Engineer: A phenylalanine sits on a strand within the binding site of our target, U6 snRNA-associated Sm-like protein LSm3. The binder is a nanobody, and numbering is sequential along each chain.

Target: MADDGEQAPTTAVEEPLDLVRLSLDEKIYVKMRNERELRGRLHAYDQHLNMILGDVEETVTSVEIDEETYEEVYKSTKRSIPMLFVRGDGVILVSPPVRGTN

Starting nanobody: QVQLVETGGGLVQPGGSLRLSCTASGFTFSDYFMNWVRQAPGKGLEWLSGIWSNSDTKYYVDSVKGRFTISRDNAKNTLYLQMNSLQPDDTAVYFCARGDVYDSGGYDEMKYWGQGTQVTVSS

Modelled complex:
């Protein structure tokens, strides 16, 4: 705030923003804080990693306790979501699609 | 309880203009990110534009930049889309949608949509 009239150095560029910029109009992978992963087409973003995603595949991982063994069992579910607004404060990691990634 | 109602669609000639309105009720409109999305016949949903609650931050898909302008009047609980230089490819049902800020776990589904208003661009 104090430096609104001063151009920030390019060395202050957020590396996640570079990855997001490369993914505009392409597939992007987004890991969220809440055990959710998103893969979708990036329609728009801002400097805070707020994003609009379309054609999203959501993967949610949960943990259950096996009542017989008392061991943790990890389960995941997938669903398709036509359109999402992703809040940047919930994002852990963003990645453009890499070659060979499904 | 939450309602979004789009109006202002219609038939217009190529090169023409329309202004769409979306009137909101059942929630505190000024707290929400609001969006315009369209669906052309036989096609999927296409996000067009979004506007933050304070009206100063706006987003557009590249195909409409310079032609469409999103705005809102929080005192009237109304979202607007001014569409200029309309082309046949803009023919679609246009929806407003609320970005849900209450329970997303880090992202918001657009759970609340209006019924849409038809825009047809044809000579």
């Amino acid at each position: 705030m104090a430096d609104d009239g001063e151009q920030a150095p390019t060395t202050a560029v957020e590396e996640p923003l570079d990855l997001v910029r490369l993914s505009l109009d392409e597939k992007i992978y987004v890991k969220m804080r809440n055990e959710r992963e998103l893969r979708g087409r990036l329609h728009a973003y801002d400097q805070h990693l707020n994003m609009i995603l379309g054609d999203v595949e959501e993967t949610v991982t949960s943990v259950e306790i096996d009542e017989e063994t008392y061991e943790e069992v990890y389960k995941s579910t997938k669903r398709s979501i036509p359109m999402l607004f992703v809040r940047g404060d919930g994002v852990i990691l963003v990645s453009p699609p890499v070659r060979g990634t499904n | 309880q939450v309602q979004l109602v789009e109006t202002g669609g219609g038939l217009v000639q190529p090169g023409g203009s329309l202004r769409l309105s979306c009137t909101a009720s059942g929630f505190t409109f000024s707290d929400y990110f609001m969006n315009w999305v369209r669906q052309a016949p036989g096609k999927g949903l296409e996000w067009l534009s979004g506007i933050w609650s304070n009206s100063d931050t706006k987003y557009y898909v590249d195909s409409v930049k310079g032609r469409f302008t999103i705005s809102r009047d929080n005192a009237k609980n109304t979202l607007y889309l001014q569409m200029n230089s309309l082309q046949p490819d803009d023919t679609a049902v246009y929806f407003c949608a609320r970005g849900d800020v209450y329970d997303s776990g880090g992202y918001d589904e657009m759970k609340y949509w209006g019924q849409g208003t038809q825009v047809t661009v044809s000579s």

Analyst: That is target Phe85. Every structure here is computed, and every effect reflects a model's rating of the interface rather than a measurement. Each design is built from and compared with the best so far, the reference.

Engineer: In the binder's CDR3, Ser104 grazes target Asn34, Tyr107 packs widely and hydrogen-bonds to target Arg36 and Glu58, and Asp108 pairs backbones with Phe85. Good or bad for binding: S104N+Y107F+D108G?

Analyst: Neither, as predicted, so the reference stays. Phe107 loses both hydrogen bonds and some packing, Asn104 gains a backbone bond to target Asn34, and Gly108 keeps the pairing. These may offset one another.

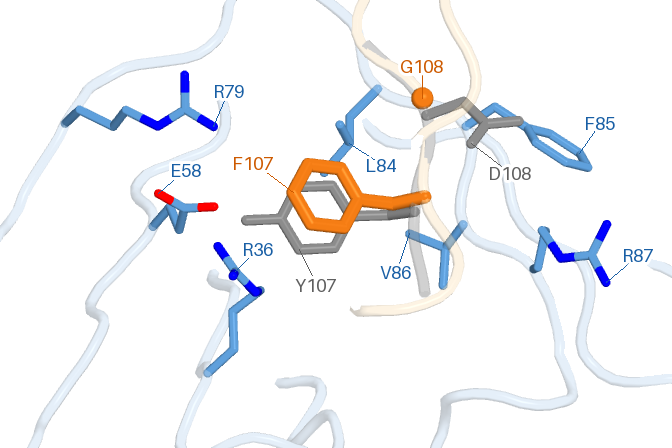
Y107F+D108G near target Arg36, Glu58 and Phe85, with old side chains gray, new ones orange and target residues blue. Here and below, any dashes link polar atoms that lie close in one sampled model; the description keeps to bonds found in a majority of the models.

Engineer: Binder Gly105 and Gly106 make backbone bonds to target Asn34 and Arg87. Summarise the binding consequence of G105Y+G106E.

Analyst: Essentially unaltered predicted binding, and the reference stays. The pose is too uncertain to explain why.

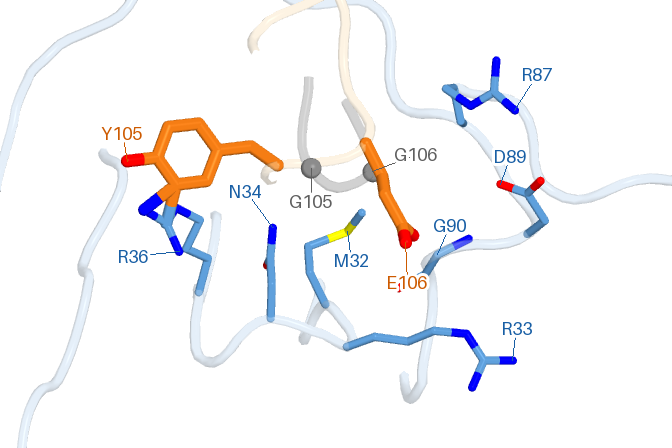
G105Y+G106E near target Asn34, Arg36 and Arg87.

Engineer: Binder Tyr59, in CDR2, packs against and hydrogen-bonds to target Asp46. Does Y59R+S104Q+Y107F still hold on as well?

Analyst: No, it is predicted to hold less well, with no dependable pose. Y107F is tolerated in the earlier combination, so suspicion leans toward the other mutations.

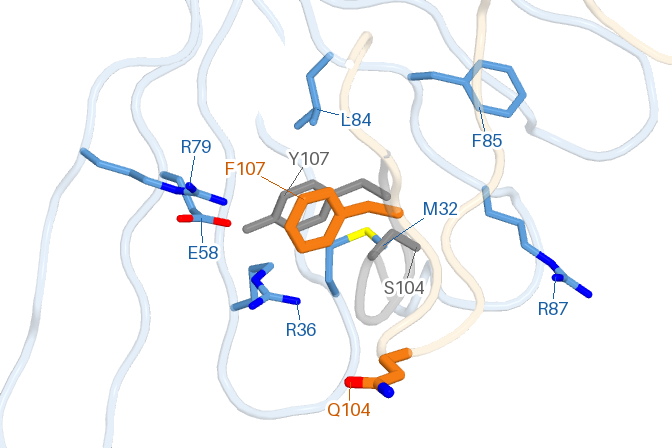
S104Q+Y107F near target Arg36 and Glu58.

Engineer: Binder Tyr107 lies against target Met32, Leu38, Leu84 and Val86. True or false: with Y107K+D108R, binding falls short of the reference.

Analyst: True, in the prediction. The contacts are unresolved, but target Arg36 and Arg87 may repel the added positive charges.

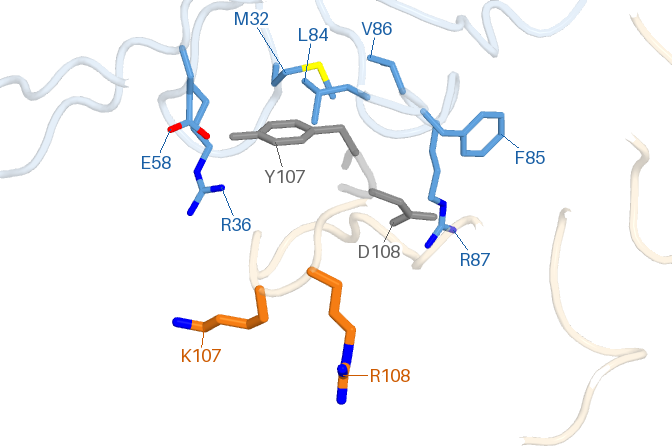
Y107K+D108R laid onto the reference pose, near target Arg36, Glu58 and Arg87.

Engineer: Binder Met110 rests on target Met83. What happens to affinity with D108T+M110K?

Analyst: Predicted affinity falls. No reliable pose emerges; lysine may suit that greasy contact poorly, though threonine could share the blame.

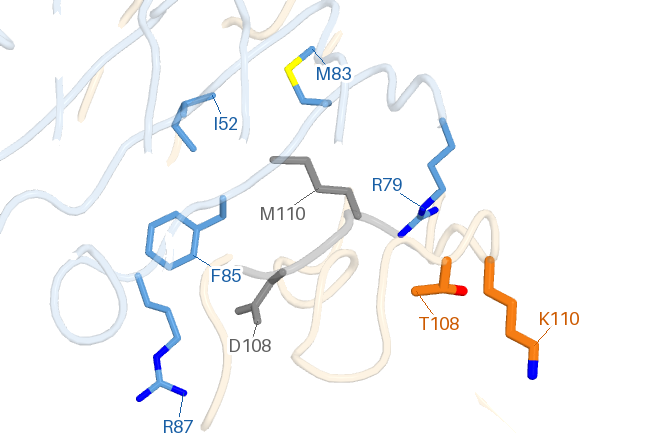
D108T+M110K laid onto the reference pose, near target Met83 and Phe85.

Engineer: Binder Gly105 and Asp108 both bond to the target through backbone. Would G105A+D108G make binding worse or better?

Analyst: Better, by prediction, and this becomes the reference. Ala105 packs against target Arg36, while Gly108 still pairs with Phe85. The added methyl may help, but neither mutation is isolated.

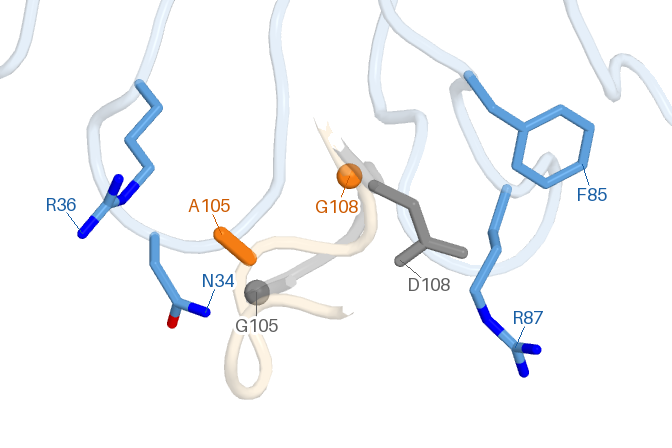
G105A+D108G near target Arg36 and Phe85.

Engineer: Binder Met110 now also pairs backbones with target Met83, and Tyr107 keeps its contacts. Good or bad: Y107R+M110E?

Analyst: Very bad, the model says. It settles on no pose, but placing charges at two largely hydrophobic contacts is plausibly costly.

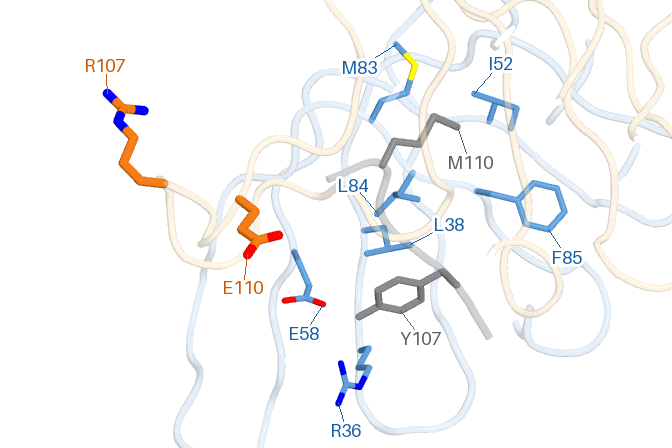
Y107R+M110E laid onto the reference pose, near target Arg36, Met83 and Leu84.

Engineer: Binder Ser104 bonds to target Asn34 and Gly108 to Phe85, while Glu109 forms a salt bridge with target Arg79. What is the consequence of S104D+G108T+E109Q?

Analyst: Reduced predicted binding. The geometry is uncertain, but neutral glutamine cannot make that salt bridge, which may contribute.

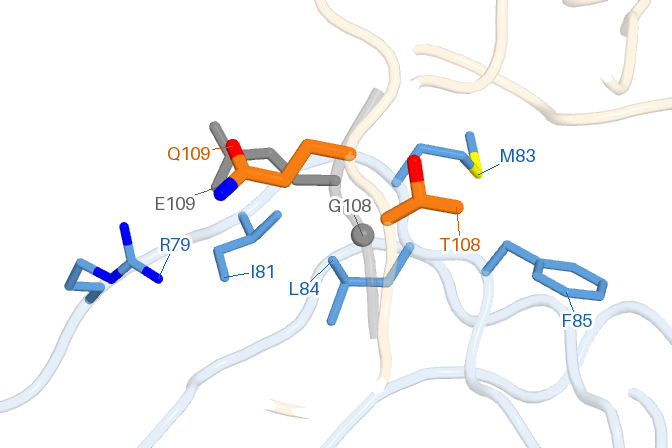
G108T+E109Q near target Arg79, Ile81 and Phe85.

Engineer: Binder Phe33, in CDR1, touches target Phe85, and Tyr59 touches target Asp46. Does F33W+Y59K hold on as well?

Analyst: No, its expected grip is weaker. Without a trustworthy pose, crowding by tryptophan and loss of tyrosine's packing both remain guesses.

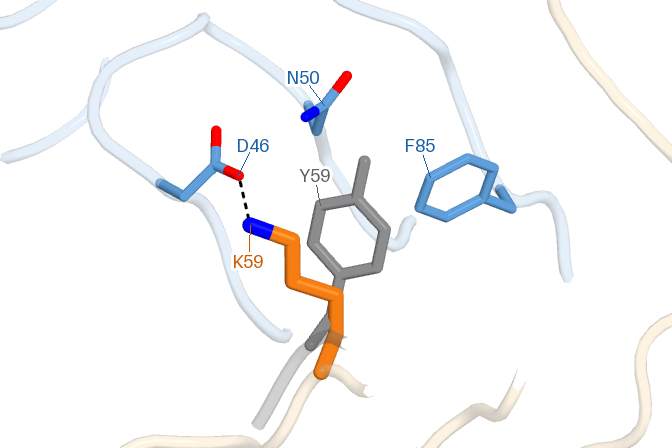
Y59K near target Asp46, Asn50 and Phe85.

Engineer: Binder Ala105 meets target Arg36, and Glu109 meets target Arg79 and Ile81. True or false: A105G+E109I binds less well.

Analyst: True, as modelled. The placement is unclear, but the methyl and the negative charge both go, and isoleucine's hydrophobicity apparently cannot compensate.

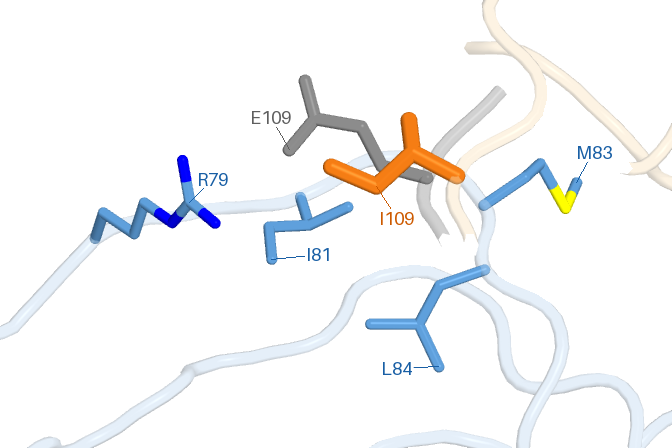
E109I near target Arg79 and Ile81.

Engineer: What happens to affinity with Y59T+E109V, which replaces the partners of target Asp46 and Arg79?

Analyst: Computed affinity falls sharply. No pose is convincing; the shorter side chains probably weaken two separate contacts at once.

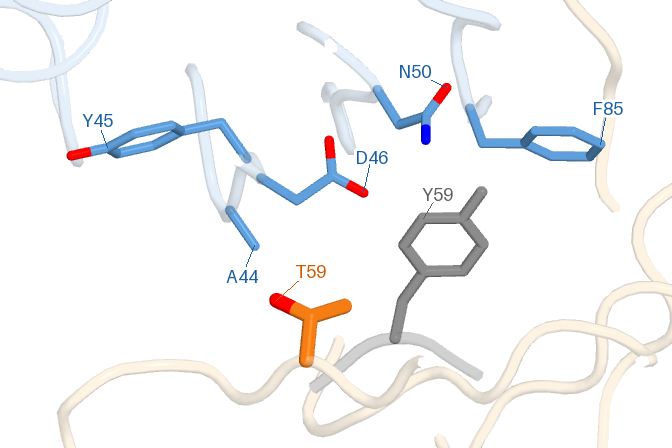
Y59T near target Asp46 and Asn50.

Engineer: Binder Val101 and Tyr102, in CDR3, have no lasting target contact. Would V101Y+Y102D be worse or better?

Analyst: Better in the prediction, making it the reference. Tyr101 reaches target Phe85 and Arg87, while Asp102 finds no steady partner. The ring likely adds useful packing, though the mutations arrive together.

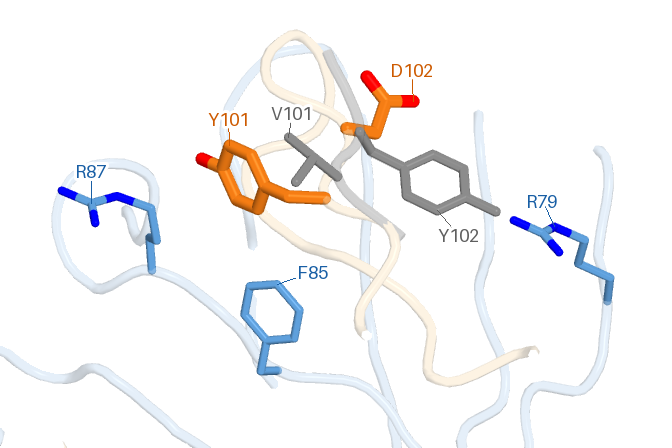
V101Y+Y102D near target Arg79, Phe85 and Arg87.

Engineer: Binder Ala105 touches target Arg36, and Gly108 pairs with Phe85. Good or bad: A105V+G108I?

Analyst: Neither, by prediction, so the reference stays. Val105 keeps the contact and Ile108 adds packing on target Phe85. Binder Tyr107 trades target Met32 and Arg36 for a bond to Arg79, so gains and losses may cancel.

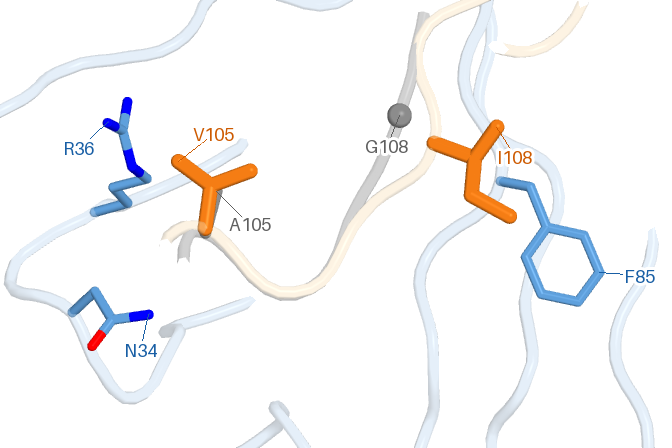
A105V+G108I near target Arg36 and Phe85.

Engineer: Binder Gly106 pairs backbones with target Arg87, and Glu109 bridges to Arg79. Summarise the consequence of G106L+E109D.

Analyst: Greatly reduced predicted binding. Leu106 keeps the pairing and touches target Gly90, but Asp109 loses the salt bridge. Binder Ala105 also leaves target Arg36, and Met110 loses its backbone bond. Aspartate seems too short despite its charge, though leucine may also disturb the loop.

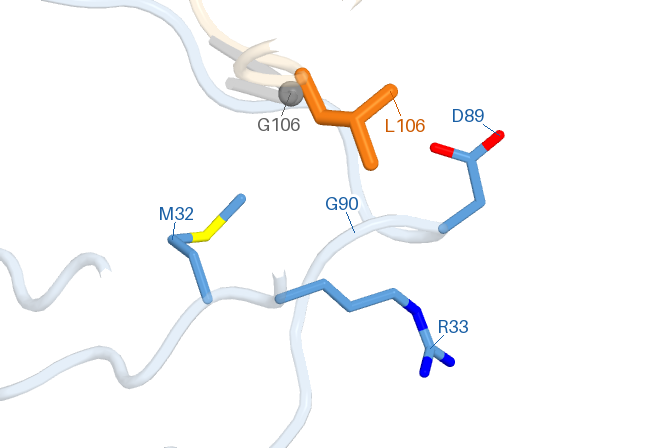
G106L near target Met32 and Gly90.

Engineer: Binder Tyr101 lies against target Phe85 and Arg87, and Tyr107 bonds to target Arg36 and Glu58. Does Y101F+Y107R hold on as well?

Analyst: No, less well, as modelled. Phe101 keeps both contacts. Arg107 forms a salt bridge with target Glu58 but packs less and sits near target Arg36 and Arg79, so repulsion and lost packing probably outweigh the bridge.

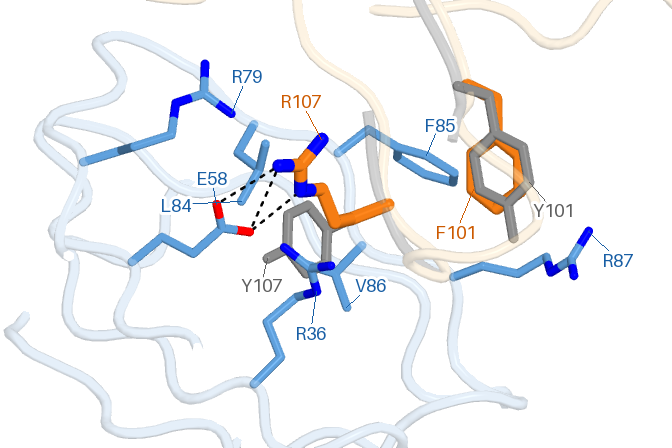
Y101F+Y107R near target Arg36, Glu58, Arg79 and Phe85.

Engineer: Binder Phe33 touches target Phe85, and Tyr59 touches target Asp46 and Asn50. True or false: F33L+Y59R falls short of the reference.

Analyst: True, predicted binding is weaker. Yet Leu33 still touches Phe85, and Arg59 gains a salt bridge with target Asp46. The contacts do not readily explain the decline.

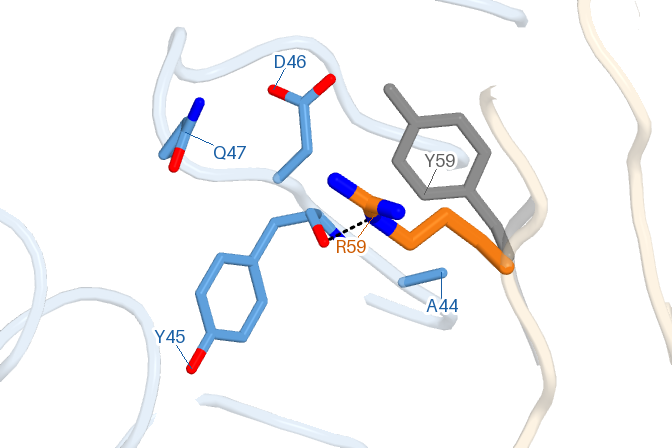
Y59R near target Asp46, with the old binder laid onto the new pose.

Engineer: Binder Lys58, in CDR2, has no regular target contact, while Ser104 and Gly108 make backbone bonds to target Asn34 and Phe85. What happens to affinity with K58R+S104G+G108D?

Analyst: Predicted affinity rises, and this becomes the reference. Both backbone bonds persist, Arg58 stays unengaged, and Asp108 forms a salt bridge with target Arg87. Binder Trp113 gains target Met83, and Tyr107 again trades target Met32 and Arg36 for Arg79. Those shifts also accompany the neutral A105V+G108I, so the bridge is a plausible contributor. The starting Asp108 lacks it, suggesting that its surroundings matter.

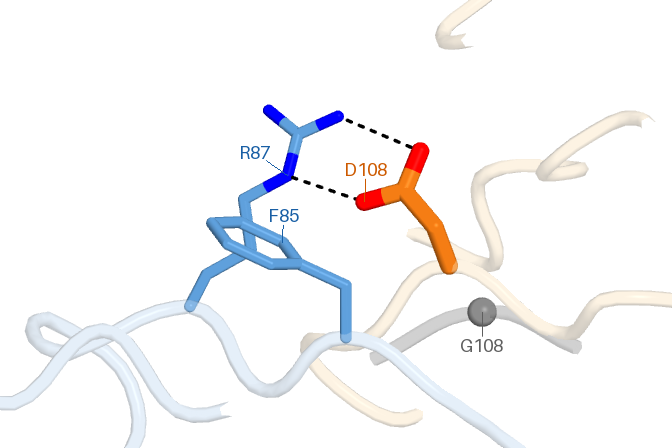
G108D near target Phe85 and Arg87.

Engineer: Which design is best overall?

Analyst: That one, with a confident modelled interface and far better predicted binding than the start. It carries K58R+V101Y+Y102D+S104G+G105A, with position 108 back at aspartate.

Its sequence: QVQLVETGGGLVQPGGSLRLSCTASGFTFSDYFMNWVRQAPGKGLEWLSGIWSNSDTRYYVDSVKGRFTISRDNAKNTLYLQMNSLQPDDTAVYFCARGDYDDGAGYDEMKYWGQGTQVTVSS

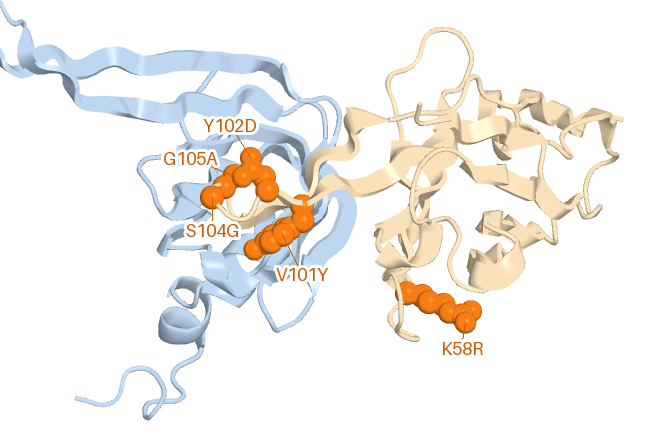
The whole final complex, target pale blue and binder pale orange, with side chains that differ from the start as orange spheres.

Engineer: What does this target want from a binder?

Analyst: The predictions favor a CDR3 whose backbone at 106, 108 and 110 pairs with target Arg87, Phe85 and Met83. Along that loop they favor aromatic rings at 101 and 107, glutamate at 109 to reach target Arg79, and methionine at 110. Alanine suits 105, and 108 accommodates glycine, isoleucine or aspartate, which can engage target Arg87.

Elsewhere, they favor keeping binder Phe33 and Tyr59, which finish beside Trp52 on target Phe85, while framework Val37, Trp47 and Trp113 cover target Met83. They disfavor positive charge at 59 or 107, either charge at 110, and shortening or neutralizing Glu109. Because the mutations come in combinations, each preference remains an inference.